The target is a GIY-YIG domain-containing protein from Alphaproteobacteria. The site addressed here combines its N-terminal loop, a strand and neighbouring helices, and its C-terminal tail. The binder is a nanobody, and residues are numbered sequentially along each chain, not by an antibody convention. All structures and effects on binding come from computation rather than experiment.

Target sequence: MSRRFPFIAVYMMSSRPGGPLYTGVTADLNRRIYEHQSGLADGFTRKYNCKMLVWYEMHDLMGAAIQREKRIKKYPRRWKVNLIEAMNPEWRDLSETLWHN

Starting nanobody: QLQLVESGGGLVQPGGSLRLSCEASGFISRINFTGWYRQAPGKQRELVAFIDILGITQYADSVKGRFTISRDNAKNTVYLQMNSLRPEDTAIYYCAARTLVGFSWIAYWGKGTPVTVSS

In the starting model, the nanobody's CDR3 pairs with the backbone of target Arg3 and Phe5. CDR2 covers the region around target Tyr56 and Thr97, while CDR1 reaches the tail. Each variant is made from, and compared with, the baseline, meaning the best design up to that point.

## Variant 1: I53R

Ile53 in CDR2 rests against target Thr97. Replacing it with arginine is predicted to boost binding. Arg53 lies against target His100 and hydrogen-bonds to its backbone, suggesting that a long hydrogen-bond donor can engage a part of the tail that isoleucine cannot. Nearby, binder Phe33 gains contact with target Leu98, while binder Leu54 leaves target Leu94 and Glu96. I53R is carried forward.

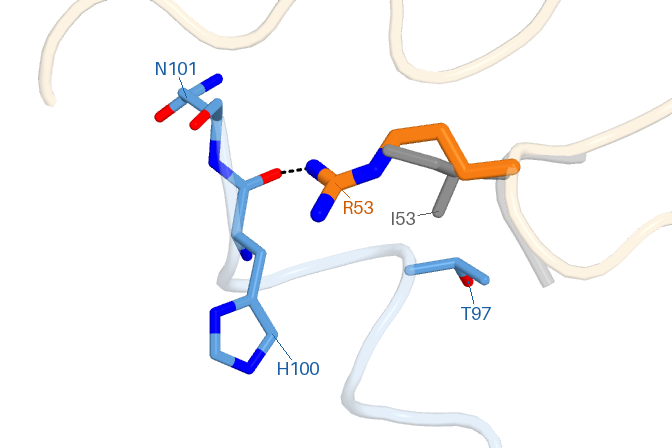
I53R beside target Thr97, His100 and Asn101, with the old side chain in gray, the new one in orange and target residues in blue. The close-ups each come from a single predicted structure, whose polar contacts are dashed; the text follows the consensus of the predictions, so the two can differ.

## Variant 2: D52N

Asp52 in CDR2 hydrogen-bonds to target Tyr56 and touches Thr97. Its conversion to asparagine is predicted to diminish binding greatly, and the baseline stands. The complex cannot be modelled reliably, so contacts do not reveal why removing the charge, with little change of shape, is so costly in this background.

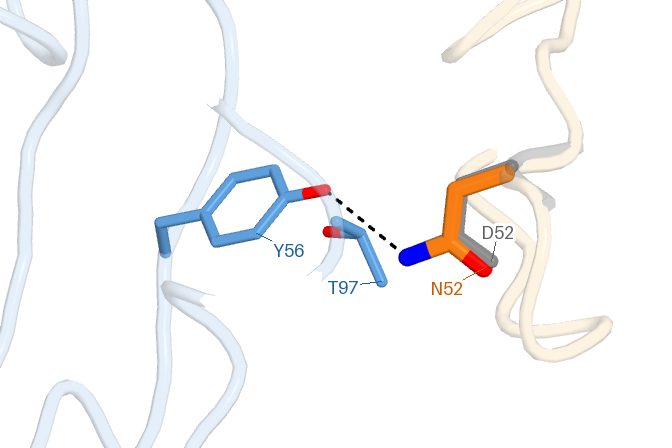
D52N with target Tyr56 and Thr97.

## Variant 3: R98F

In CDR3, Arg98 lies against target Phe5 and hydrogen-bonds to the backbone of Phe5 and Pro6. Phenylalanine here leaves predicted binding about the same and is not adopted. The ring keeps the Phe5 contact without the hydrogen bonds, and binder Trp105 gains packing against that residue as Trp109 loses it. Nonpolar contact may therefore compensate for the lost polar interactions.

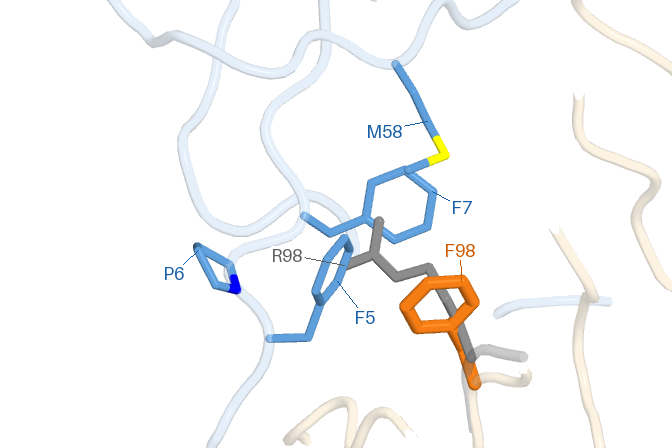
R98F near target Phe5, Pro6, Phe7 and Met58.

## Variant 4: N32K

Lysine replaces CDR1 Asn32, which hydrogen-bonds to the target backbone at Thr97 and His100. Little change in binding is predicted, and asparagine stays. Lys32 bonds to target Asn101 instead, while binder Asp52 loses its bond to target Tyr56. The tail seems to accept another donor without net benefit.

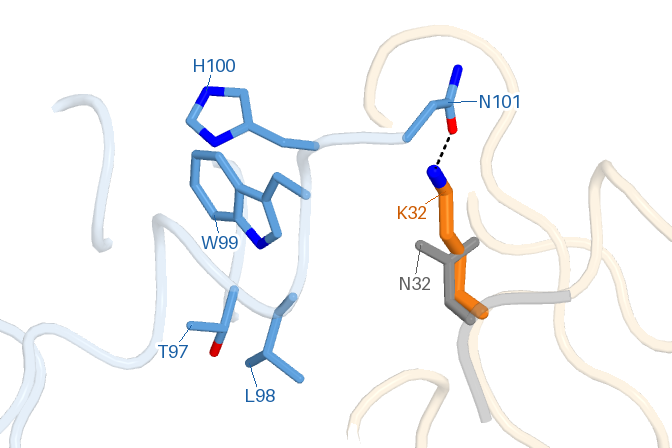
N32K alongside the target segment from Thr97 to Asn101.

## Variant 5: F33W

Phe33 of CDR1 sits among target Phe7, Tyr56, Met58 and Leu98. Enlarging it to tryptophan is predicted to diminish binding, so phenylalanine is retained. Of those partners, Trp33 keeps only Met58. Elsewhere, binder Gln58 loses target Met87 and binder Phe103 picks up target Trp99. The larger ring probably fits this hydrophobic cluster poorly.

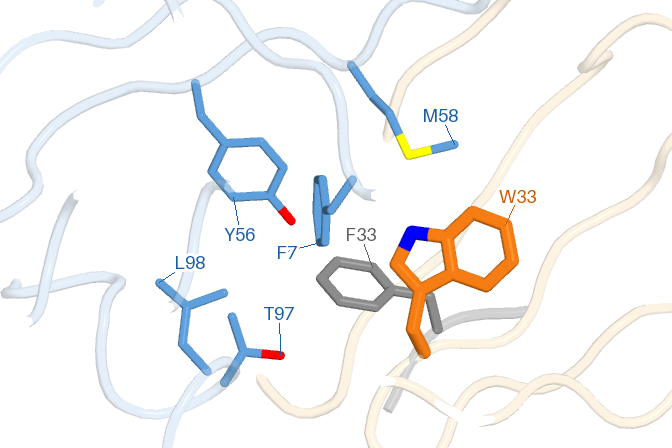
F33W among target Phe7, Tyr56, Met58, Thr97 and Leu98.

## Variant 6: F33L/Q58I/A107L

All three CDRs change here. Binder Phe33 occupies the hydrophobic cluster, and binder Gln58 bonds to the backbone of target Tyr56 and Met58 while touching Tyr56 and Met87. Ala107 of CDR3 pairs with the backbone of target Arg3 and contacts Phe5. Together, the mutations are predicted to diminish binding sharply and are discarded. No dependable pose emerges. Isoleucine cannot make glutamine's side-chain hydrogen bonds, but the loss cannot be assigned to any one mutation.

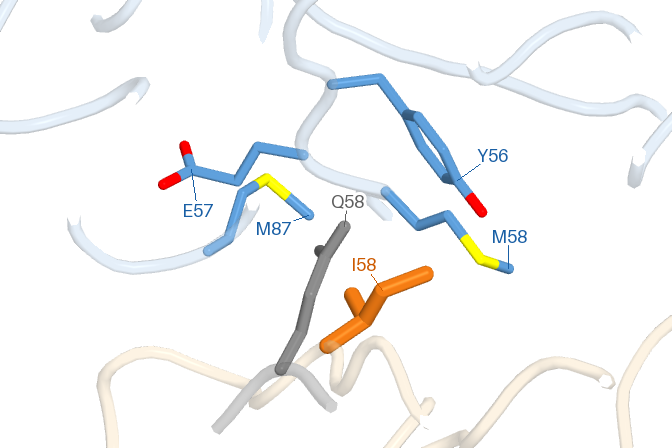
Q58I with target Tyr56, Glu57, Met58 and Met87.

## Variant 7: A107N

Binder Ala107, beside target Arg3 and Phe5, now changes alone to asparagine. Predicted binding is essentially unaltered, and the baseline is kept. Asn107 still touches Phe5 but loses the backbone pairing with Arg3, and framework Tyr37 and Trp109 also part from Phe5. New hydrogen bonds from binder Asn32 and Arg53 to the target's C-terminal region may offset these losses.

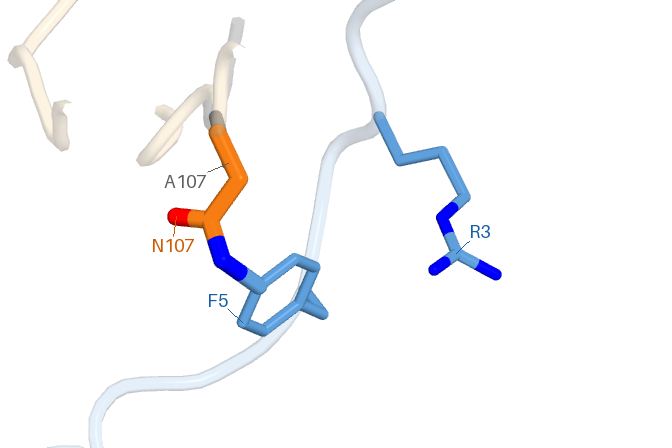
A107N next to target Arg3 and Phe5.

## Variant 8: F33H/F50Y/A107W

Binder Phe33 and CDR2 Phe50 both contact target Tyr56 and Met58, while binder Ala107 adjoins the N-terminal loop. Mutating all three is predicted to diminish binding severely, and none of the changes is kept. With no trustworthy structure, the cause is uncertain. Added polarity in the hydrophobic cluster and added bulk beside the loop are both plausible.

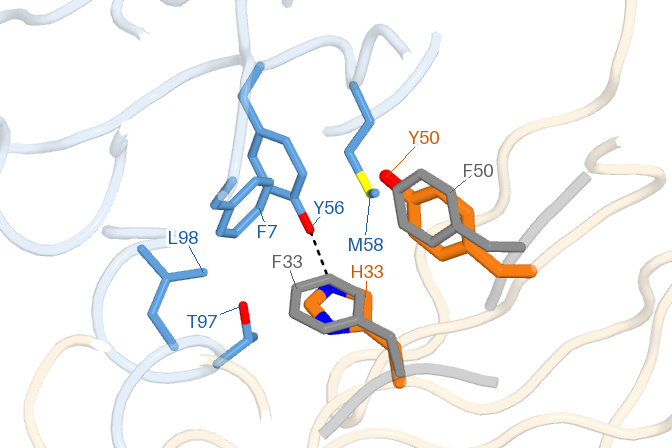
F33H and F50Y with target Phe7, Tyr56, Met58, Thr97 and Leu98.

## Variant 9: I56R

Ile56 in CDR2 lies against target Met87 and Leu94. An arginine in its place is predicted to diminish binding, so isoleucine remains. Arg56 keeps the Leu94 contact but loses Met87 and approaches target Arg92, where like charges probably repel. The bond from binder Asp52 to target Tyr56 also disappears, although binder Trp109 gains a backbone bond to target Met1.

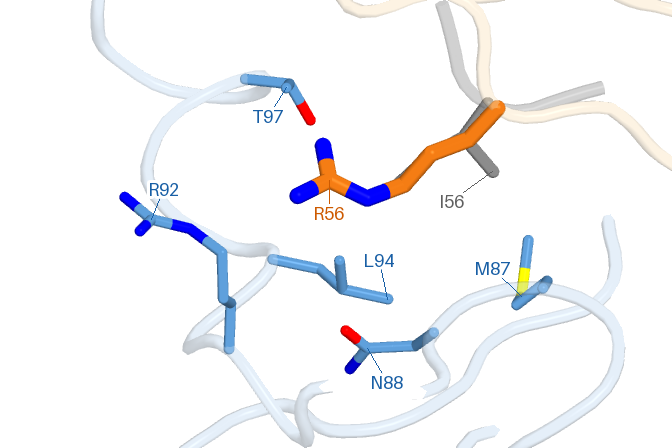
I56R near target Met87, Arg92 and Leu94.

## Variant 10: F33L/D52T/A107T

These mutations alter binder Phe33 in the hydrophobic cluster, binder Asp52 at target Tyr56 and Thr97, and binder Ala107 at target Arg3 and Phe5. The combination is predicted to diminish binding greatly and is set aside. The nanobody cannot be placed with confidence. Loss of the aromatic ring or poor fit of either branched threonine could contribute, but their effects are not separated.

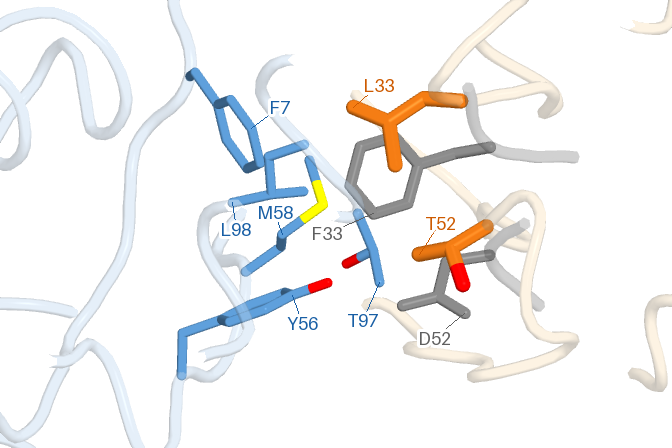
F33L and D52T beside target Phe7, Tyr56, Met58, Thr97 and Leu98.

## Variant 11: R98P/W105F/I106V

Within CDR3, Arg98 engages target Phe5 and Pro6, and Ile106 lies along target Ser2, Arg3 and Arg4. Binder Trp105 pairs with the backbone of target Phe5, contacts Phe7 and Leu98, and hydrogen-bonds to Asn30. The triple mutation is predicted to diminish binding, leaving the baseline in place. No reliable pose is available to explain this. Phenylalanine lacks tryptophan's ring donor and proline restricts the backbone, either of which might disturb the loop's fit.

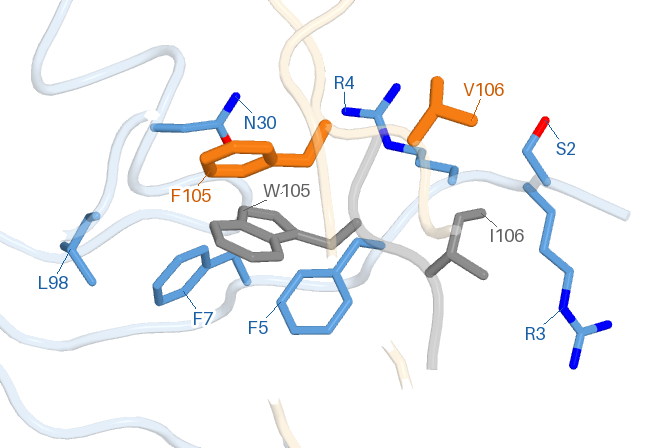
W105F and I106V with target Ser2 to Phe5, Phe7, Asn30 and Leu98.

## Variant 12: F33L/R53Y/I106H

In the baseline, binder Phe33 contacts the hydrophobic cluster, Arg53 holds target His100, and binder Ile106 lines the N-terminal loop. Changing them together is predicted to diminish binding markedly, and the variant is dropped. Its binding geometry is unresolved. F33L has now appeared in three strongly unfavourable combinations, which casts suspicion on it without isolating its effect.

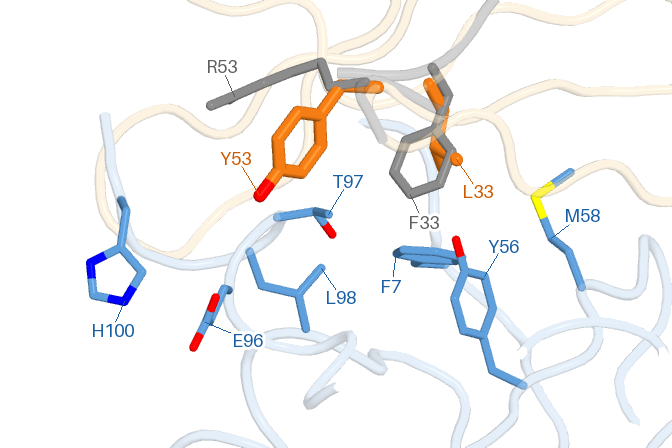
F33L and R53Y with target residues including Phe7, Tyr56, Thr97 and His100.

## Variant 13: R30T/R98L/I106E

Arg30 of CDR1 only grazes target Asn101. In CDR3, Arg98 bonds to the backbone of target Phe5 and Pro6, and Ile106 contacts target Ser2 to Arg4. This set is predicted to boost binding, and all three mutations enter the baseline.

Binder Thr30 remains peripheral, binder Leu98 nestles against target Phe5 and Phe7, and binder Glu106 rests on target Arg3. Binder Trp105 also gains packing with target Phe5, which Trp109 loses. Leucine plausibly suits the aromatic patch, while removing two arginines and adding a glutamate may suit the basic N-terminal loop. The individual contributions are unknown.

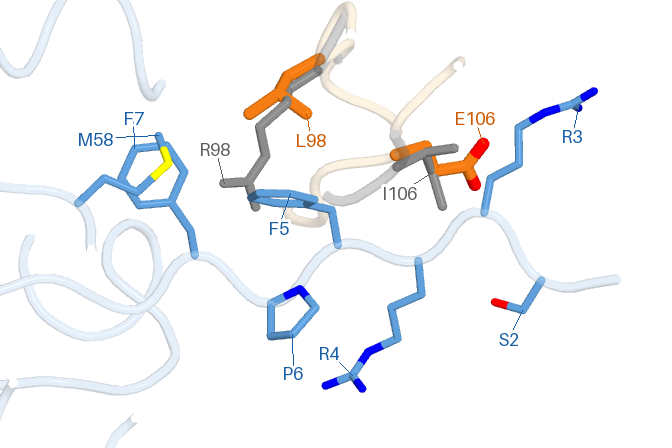
R98L and I106E with target Ser2 to Phe7 and Met58.

## Variant 14: R53T

Binder Arg53 now bonds to the backbone of target His100 and Asn101 and lies against the latter. Shortening it to threonine is predicted to diminish binding, so arginine stays. Thr53 makes only glancing contact with target Thr97. Like the original isoleucine, it appears too short to reach the end of the tail, so polarity alone does not seem sufficient.

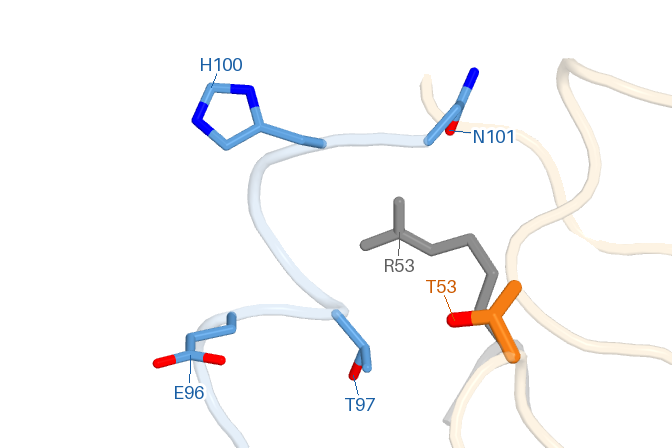
R53T near target Glu96, Thr97, His100 and Asn101.

## Variant 15: N32L/R53H/I56F

Binder Asn32 and Arg53 both hydrogen-bond to the target's C-terminal backbone, while binder Ile56 contacts target Met87 and Leu94. Their joint replacement is predicted to diminish binding steeply and is not retained. The variant has no credible pose of its own. Leucine removes one donor and histidine shortens another, which could release the tail, although crowding by phenylalanine may also matter.

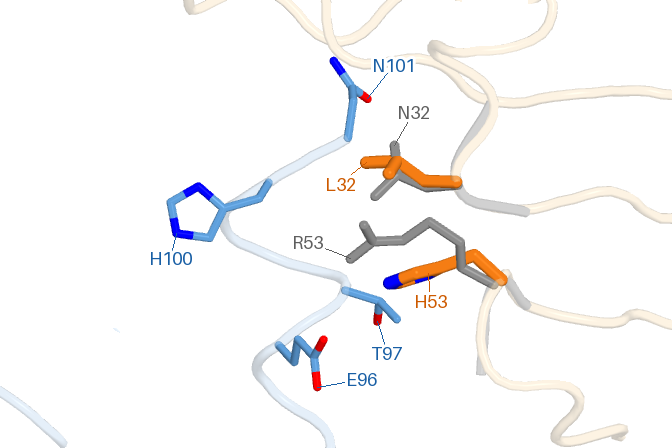
N32L and R53H, laid onto the earlier design's pose, with target Glu96, Thr97, His100 and Asn101.

## Variant 16: D52N

In the current baseline, binder Asp52 only brushes target Tyr56 and Thr97. Here, asparagine is predicted to boost binding and is adopted. Asn52 hydrogen-bonds to Tyr56, and binder Gln58, Leu100 and Phe103 gain contacts with target Met58, His100 and Tyr34, respectively. Binder Gln58 also gives up its bond to the Tyr56 backbone.

The same mutation is strongly unfavourable in variant 2, whose background differs only in lacking R30T/R98L/I106E. There, aspartate already bonds to Tyr56. Here it does not, so a neutral amide may restore the bond while removing a poorly satisfied charge.

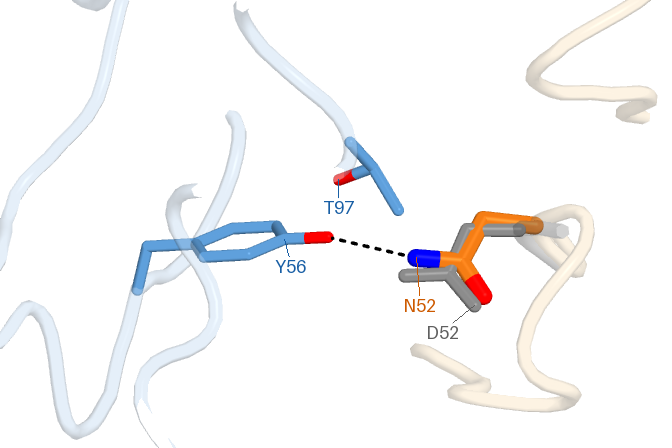
D52N beside target Tyr56 and Thr97.

## The resulting design

The best design overall carries R30T/D52N/I53R/R98L/I106E. Together, these mutations are predicted to boost binding greatly over the starting nanobody, and the interface is modelled with confidence.

Final nanobody: QLQLVESGGGLVQPGGSLRLSCEASGFISTINFTGWYRQAPGKQRELVAFINRLGITQYADSVKGRFTISRDNAKNTVYLQMNSLRPEDTAIYYCAALTLVGFSWEAYWGKGTPVTVSS

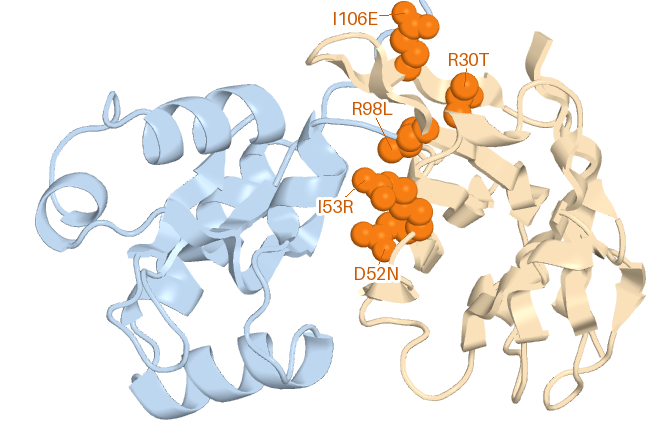
The whole final complex, with the target in pale blue, the binder in pale orange and side chains that differ from the start as orange spheres.

## What the target asks of a binder

At the target's N-terminal loop, the predictions favour backbone pairing through binder Trp105 and Ala107, with nonpolar packing around target Phe5. Leucine at binder position 98 and glutamate at 106 are favoured as a set with threonine at 30. In the centre, binder Phe33 and Phe50 cover target Phe7, Tyr56 and Met58, and the nonpolar binder Ile56 suits target Met87 and Leu94. At the tail, the models prefer hydrogen-bond donors: asparagine or lysine at binder position 32, and the long arginine at 53. Binder position 52 does best with a small polar side chain that bonds to target Tyr56, the choice of aspartate or asparagine depending on the surrounding sequence.

The predictions argue against tryptophan at binder position 33, a short side chain at 53 and a positive charge at 56, near target Arg92. Every combination that replaces binder Phe33 also fares poorly, so keeping that ring is the safer choice.